# A nanobody against a YhcH/YjgK/YiaL family protein

The target was a YhcH/YjgK/YiaL family protein from Mammaliicoccus.

Target sequence: MIIDELKNIDLYKSVIPKEIYDDIKTNLNGTTNNEIIKNFIHYKTESEKPFEQHQKYIDLHIMIEGKEFIGMVGENSYIIEKAYEEQDDFSLGKPKNKDYLITPFNENQFVIFFQGEAHKVGWTNNDESNEVEKIVYKFE

Starting nanobody, numbered sequentially along the chain: QVQLQESGGGLVQAGGSLRLSCAASGSVSSLNFLTWYRQAPGKQREWVATMLDDSQLSYASSVEGRFTLSRDNAKNTVYLQMNSLKPEDTAVYYCNLFYDLERYWGQGTQVTVSS

Here is the predicted structure of the unmutated complex.
């Protein structure tokens, strides 16, 4: 997992596909090359969220508005409860114990979740519920 | 330097329609990632709809099926067509553009829906 301020995105050019990096820098100019998977996402944060895991795609999230907490756990400390669904590229599960990574994810930050990294997002972690707006890129 | 100007607000009876416009000017080459918000007196600003691009339009559940985004690139303008208006749609409507890693706001246009 990588998390940093969006203003520092230039430090990560070697990790981010050029087309996605260019789209971030060129005002989210969209699908002109037809190679970019990106989605606008809006939701309200919740007190309970499941952990999910991806096998195909790396996810890059940009927080546009709001705040949430992220939980992250490595594959060796993760128990699958709902089997992988290839159509939607996810499985659901739980960490083996309560000692997993927790970090706030704030406005003007980005986070990258690599394949196999089990994570939860949209989580209040005992804060008040709030509205979140994100852009999510997916790449292999 | 991006400038946004909303227009098309007004007073309308419940069940009526309005079309809001958000005209962009200045150093702007794209209207991708344009969002409409609304704010009623004493309430927090509420997300209404986002045009990420021509193929990715998103709507709040409270307006889906009633509100429609469109744009005219020749006029550098995004439209919000609001149909079947309800009193709870009464608010100041703001457009916002995420451009060059910054957010730009218009000054808002008042929409009032009488019962």
């Amino acid at each position: 997992m990588i998390i940093d301020e969006l203003k520092n995105i230039d430090l990560y050019k070697s990790v981010i596909p050029k087309e996605i990096y260019d789209d971030i820098k060129t005002n989210l100019n969209g699908t002109t090359n037809n190679e970019i998977i990106k989605n606008f996402i809006h939701y309200k944060t919740e007190s309970e969220k499941p952990f999910e895991q991806h096998q195909k795609y790396i996810d890059l999230h940009i927080m546009i508005e709001g705040k949430e907490f992220i939980g992250m756990v490595g594959e060796n400390s993760y128990i699958i409860e709902k089997a992988y669904e290839e159509q939607d590229d996810f499985s659901l599960g739980k960490p083996k114990n309560k000692d997993y990574l927790i970090t706030p994810f704030n406005e003007n930050q980005f986070v990258i979740f690599f394949q196999g990294e089990a994570h939860k997002v949209g989580w209040t972690n005992n804060d008040e519920s709030n509205e979140v707006e994100k852009i999510v890129y997916k790449f292999e | 330097q991006v400038q946004l100007q909303e227009s098309g607000g007004g007073l309308v009876q419940a069940g009526g329609s309005l079309r809001l416009s958000c005209a962009a000017s200045g150093s702007v080459s794209s209207l991708n990632f344009l969002t409409w918000y609304r704010q009623a007196p004493g309430k927090q600003r509420e997300w209404v709809a986002t045009m990420l691009d021509d193929s990715q339009l998103s709507y709040a559940s409270s307006v889906e099926g009633r509100f429609t985004l469109s744009r005219d690139n020749a006029k550098n303008t995004v439209y919000l067509q609001m149909n079947s208006l309800k009193p709870e749609d009464t608010a100041v409507y703001y457009c916002n553009l995420f451009y060059d890693l910054e957010r730009y706001w218009g000054q808002g246009t008042q929409v009032t829906v009488s019962s």

All structures and binding effects here are model predictions, and experiments might show something different.

## The patch around target Phe40

The first candidate carried Phe33Leu in CDR1 and Ser58Asn in CDR2, and the predicted effect was positive. Binder Phe33 had rested against target Leu28, Phe40, Ile64 and Ile135; leucine gave up Leu28 but kept the others. Asn58 lay against target Phe40, as serine had. A smaller hydrophobic side chain may have fitted this nonpolar patch more comfortably, though either mutation could have been responsible. Both were kept in the best design so far, the incumbent.

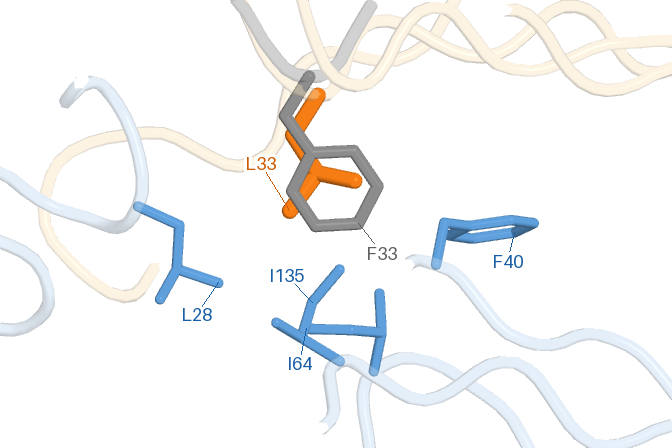
Phe33Leu beside target Leu28, Phe40, Ile64 and Ile135, with the old side chain gray, the new one orange and target residues blue. Throughout, dashed lines are the polar contacts of just the one model drawn; the text goes by what most predictions agree on, which may be fewer bonds.

## CDR3 and the acidic edge

Phe98Ile with Asp100Asn, both in CDR3, had a negative predicted effect. Ile98 retained the contact with target Ile64 and made a backbone hydrogen bond to target Asn29. Asn100 hydrogen-bonded to target Asn27, which aspartate had only grazed, while binder Leu33 lost target Phe40. The new polar contacts may not have repaid the loss of an aromatic ring and some hydrophobic packing. The incumbent stayed.

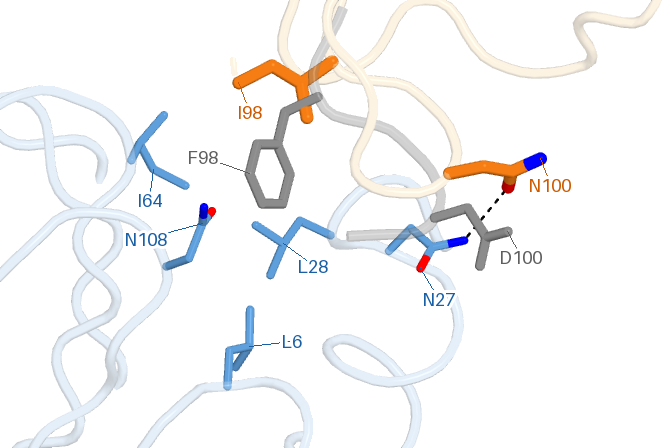
Phe98Ile and Asp100Asn, with target Leu6, Asn27, Leu28, Ile64 and Asn108.

For Asp100Arg with Arg103Gly, the predicted effect was strongly negative. The nanobody could no longer be placed reliably on the target. Binder Asp100 had made little contact, but Arg103 had formed salt bridges with target Glu65 and Glu107. Glycine cannot supply these, making their loss a plausible cause, although the charge reversal at 100 may also have mattered.

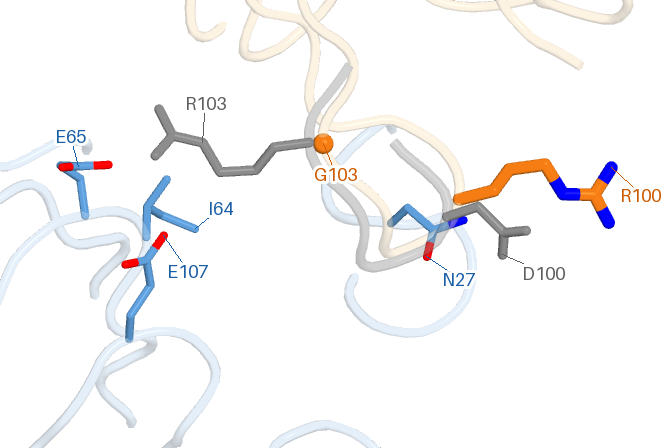
Arg103Gly and Asp100Arg laid onto the earlier design's pose, with target Asn27, Ile64, Glu65 and Glu107.

Asn58Gly with Arg103Asn also had a large negative predicted effect. Again, no dependable binding geometry emerged. Glycine removed the side chain that had touched target Phe40, and asparagine is neutral and much shorter than arginine. Both discarded candidates had stripped the charge from binder position 103, suggesting that the target's glutamates needed a positive partner.

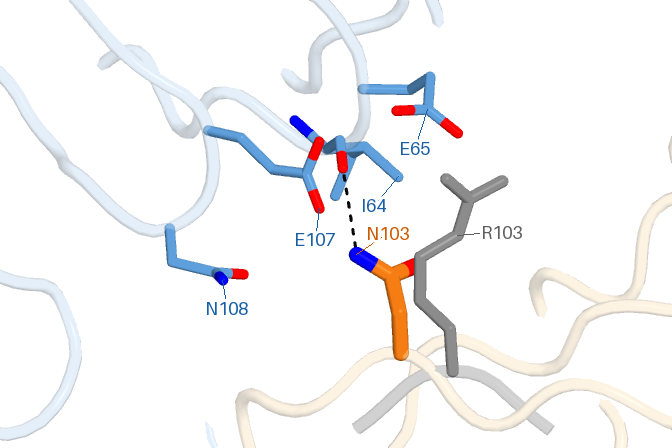
Arg103Asn, with target Ile64, Glu65, Glu107 and Asn108.

Next came Arg103Lys alone, with a positive predicted effect. Lysine preserved the salt bridges to target Glu65 and Glu107. It also settled against target Ile64 and hydrogen-bonded to its backbone, while binder Asn32 came into contact with target Asn27. Lysine's compact charged tip probably fitted closer to the target's backbone than arginine's broad one. As a single mutation, it could take the credit, and Lys103 joined the incumbent.

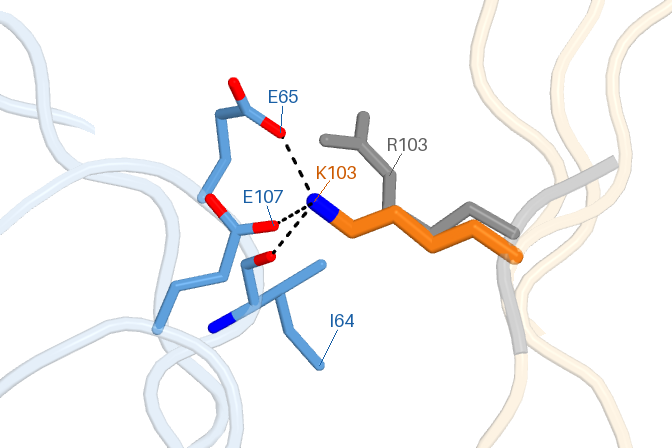
Arg103Lys, with target Ile64, Glu65 and Glu107.

## CDR2 and the strand from target Lys38 to Phe40

Combining Leu52Tyr with Lys103Arg gave a strongly negative predicted effect. The model found no convincing arrangement of the complex. Binder Leu52 had lain along target Lys38, Asn39 and Phe40, and Lys103 had engaged target Ile64 and the glutamates. Since arginine at 103 had supported a complex earlier, suspicion fell mainly on the bulky tyrosine, though it was not tested alone.

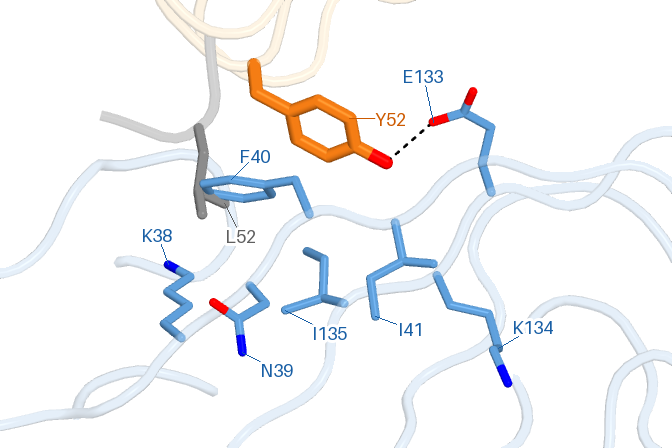
Leu52Tyr, with target Lys38, Asn39, Phe40 and Ile135 among the surrounding residues.

The predicted effect of Thr50Phe with Ser55His was likewise strongly negative. Phe50 touched target Phe40, as threonine had, and neither residue at binder position 55 engaged the target consistently. The losses lay elsewhere: binder Asn32 left target Asn27, Phe98 left target Leu6, and Lys103 no longer rested on target Ile64. A large ring at 50 may have propped the surfaces apart, so the incumbent's threonine remained.

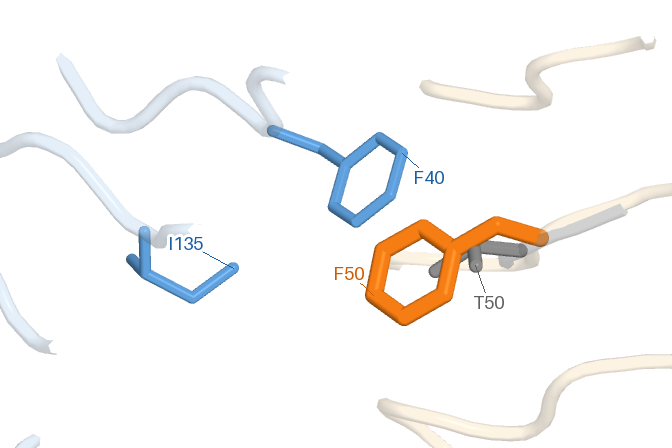
Thr50Phe, with target Phe40 and Ile135.

Leu52Phe and Asn58Tyr together had a negative predicted effect. Phe52 kept leucine's partners and reached target Thr31, while Tyr58 stayed against target Phe40. Binder Gln56 traded its hydrogen bond to the target Lys38 backbone for one to Thr31, and binder Phe98 lost its backbone bond to target Asn27. The larger rings seemed to rearrange the interface without improving it, and neither was kept.

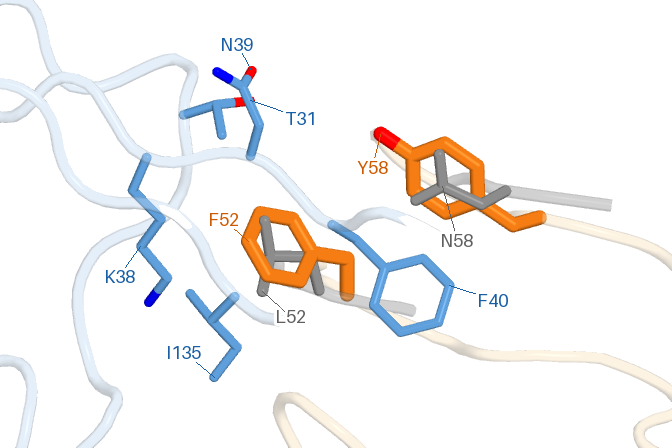
Leu52Phe and Asn58Tyr, with target Thr31, Lys38, Asn39, Phe40 and Ile135.

## CDR1 and its neighboring loops

With Ser30Thr and Leu52Ile, the predicted effect was negative by a wide margin. Binder position 30 remained peripheral, brushing target Asn29 instead of Thr26 and Asn27. Ile52 held target Lys38 and Phe40 but lost Asn39, and binder Asn32 lost its contact and hydrogen bond with target Asn27. Isoleucine branches closer to the backbone than leucine, so shape may have mattered at 52 even with size unchanged.

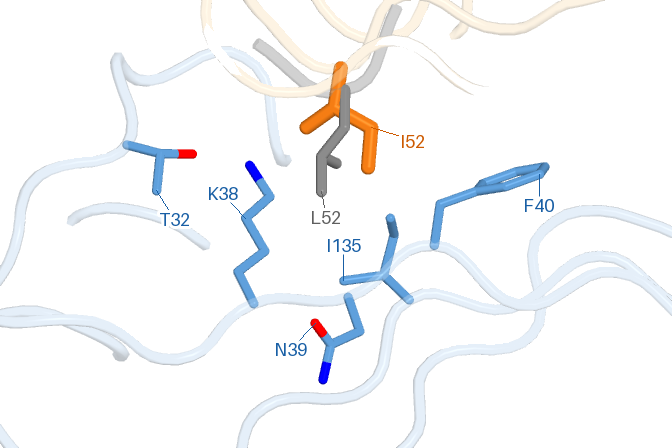
Leu52Ile, with target Thr32, Lys38, Asn39, Phe40 and Ile135.

A candidate bearing Asn32Ser and Leu52Tyr showed a large negative predicted effect. Its position on the target was uncertain. Binder Asn32 had hydrogen-bonded to the target Asn27 backbone, which the shorter serine might not reach. Tyr52 had now accompanied an unresolved complex with different partner mutations, strengthening the suspicion that it fitted poorly along target Lys38 to Phe40.

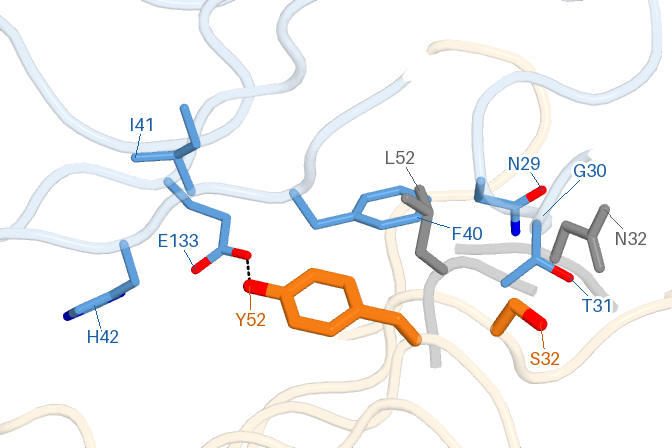
Leu52Tyr and Asn32Ser, with target residues including Asn29, Thr31, Phe40 and His42.

Ser29Thr by itself had an essentially neutral predicted effect. Neither side chain made lasting contact with the target, which probably explains why an added methyl group mattered little. Binder Asp100 gained a backbone hydrogen bond to target Asn27, while Asn32 let go of that residue and Phe98 lost target Leu6. Contacts could evidently shuffle without changing the outcome, and the incumbent stood.

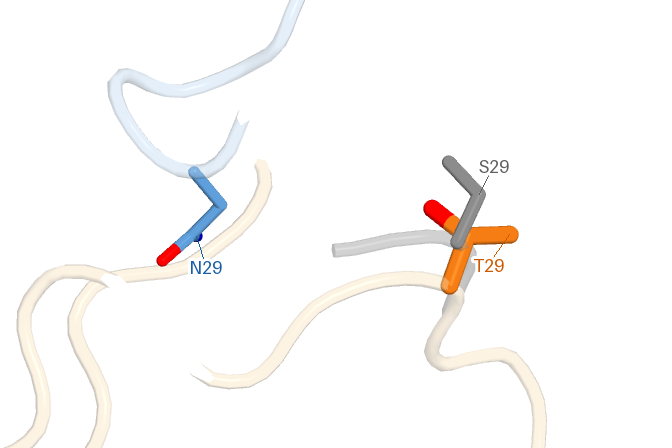
Ser29Thr, with target Asn29.

Pairing Leu33Pro with Leu52Ile produced a strongly negative predicted effect. No trustworthy complex was obtained. In the incumbent, both binder leucines touched target Phe40, with Leu33 also reaching Ile135. Proline shortens that reach and constrains the backbone, and Ile52 had already appeared in a poor candidate, so either mutation could have disturbed the patch.

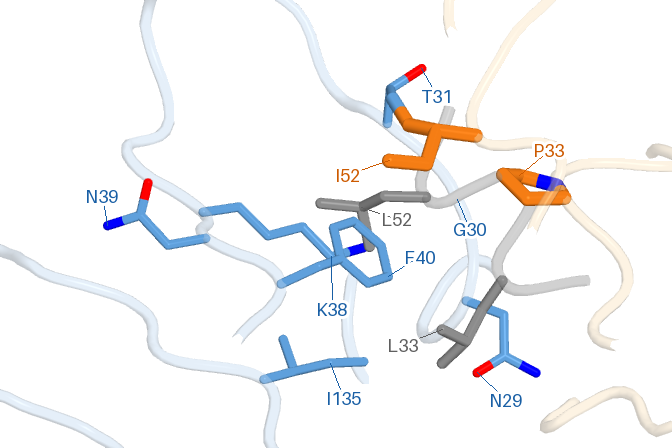
Leu52Ile and Leu33Pro, with target residues including Lys38, Asn39, Phe40 and Ile135.

## The surface from target Leu6 to Ile64

The predicted effect of Asp100Ser with Leu101Tyr was about neutral. Ser100 made a backbone hydrogen bond to target Asn27, whereas aspartate had only skimmed target Lys25. Tyr101 kept leucine's contact with target Leu6 and exchanged Ile24 for Lys7. Binder Asn32 and Phe98 lost their hydrogen bonds to Asn27, so gains and losses may have canceled. The incumbent was retained.

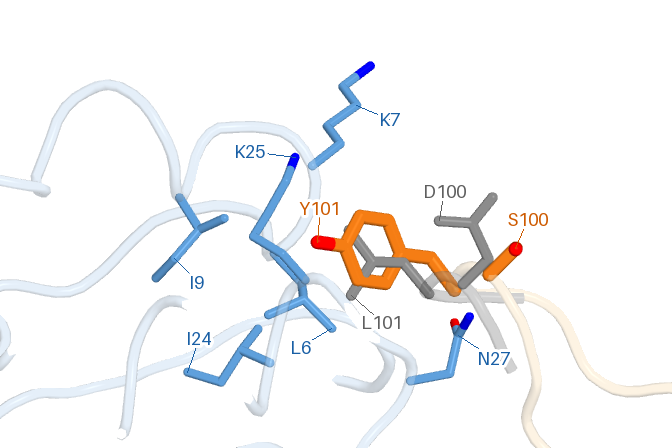
Leu101Tyr and Asp100Ser, with target residues including Leu6, Lys7, Ile24, Lys25 and Asn27.

Leu33Phe with Thr50Ile had a large negative predicted effect. Phe33 added target Leu28 and Ile64 to leucine's contacts, and Ile50 still touched target Phe40, but the nanobody shifted. Binder Asn32 moved from target Asn27 to Asn29, and framework Trp47 lost target Glu133. Extra bulk around Phe40 may have displaced the binder, a reminder that a residue can touch more of the target while the whole design fares worse.

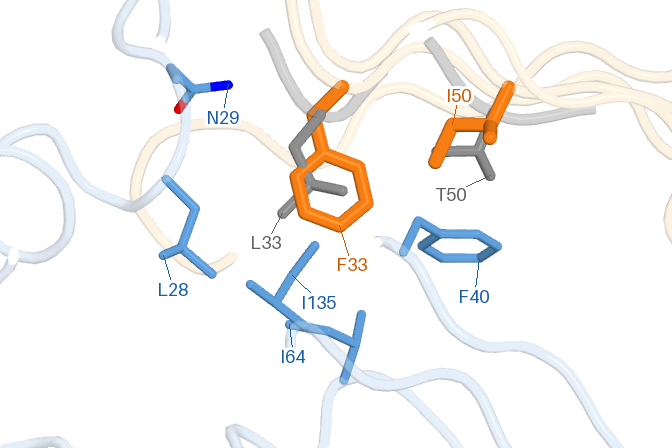
Leu33Phe and Thr50Ile, with target Leu28, Asn29, Phe40, Ile64 and Ile135.

For Gln56Asn with Phe98Trp, the predicted effect was positive. The shorter Asn56 lost glutamine's hydrogen bond to the target Lys38 backbone and made only glancing contact. Trp98 gave up a backbone bond to target Asn27 but kept Leu6 and Ile64, added Leu28 and hydrogen-bonded to Asn108. Binder Asn32 and Leu33 also engaged target Leu28. Tryptophan offers a broad hydrophobic face plus a hydrogen-bond donor, making it the likelier contributor, though it was not isolated. Both mutations were carried forward.

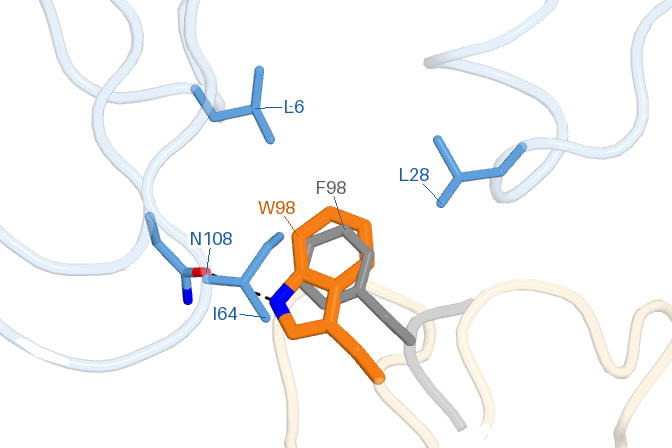
Phe98Trp, with target Leu6, Leu28, Ile64 and Asn108.

## The whole interface

That candidate was the best overall, combining Phe33Leu, Gln56Asn, Ser58Asn, Phe98Trp and Arg103Lys. Its predicted binding was far better than that of the starting nanobody, and its interface was modeled with confidence.

Final sequence: QVQLQESGGGLVQAGGSLRLSCAASGSVSSLNLLTWYRQAPGKQREWVATMLDDSNLNYASSVEGRFTLSRDNAKNTVYLQMNSLKPEDTAVYYCNLWYDLEKYWGQGTQVTVSS

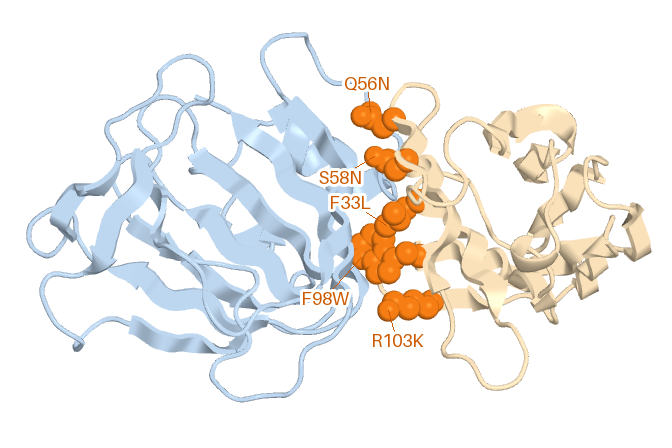
The final complex, with the target pale blue, the binder pale orange and side chains that differ from the start as orange spheres.

The predictions favored moderate side chains around target Phe40: leucine at binder positions 33 and 52, threonine at 50 and asparagine at 58, beside framework Trp47. The room for a large aromatic appeared to be at binder position 98, where tryptophan spanned target Leu6, Leu28 and Ile64 and bonded to Asn108. Target Glu65 and Glu107 called for a positive charge at binder position 103, with lysine preferred over arginine, the clearest preference established by a single mutation.

Polar contacts completed the modeled interface: binder Tyr37 with target Glu133, Asp53 with target Lys38, and Ser30, Asn32 and Asp100 with the target loop at Asn27 and Leu28. Binder positions 29, 100 and 101 tolerated some substitution.

The predictions argued against a neutral residue at binder position 103, added bulk at 50, aromatics or isoleucine at 52, and proline at 33. These warnings all came from paired mutations, so they are less certain. Overall, the modeled target favored a binder that preserved the close fit around Phe40, covered the neighboring hydrophobic surface and met the acidic edge with lysine.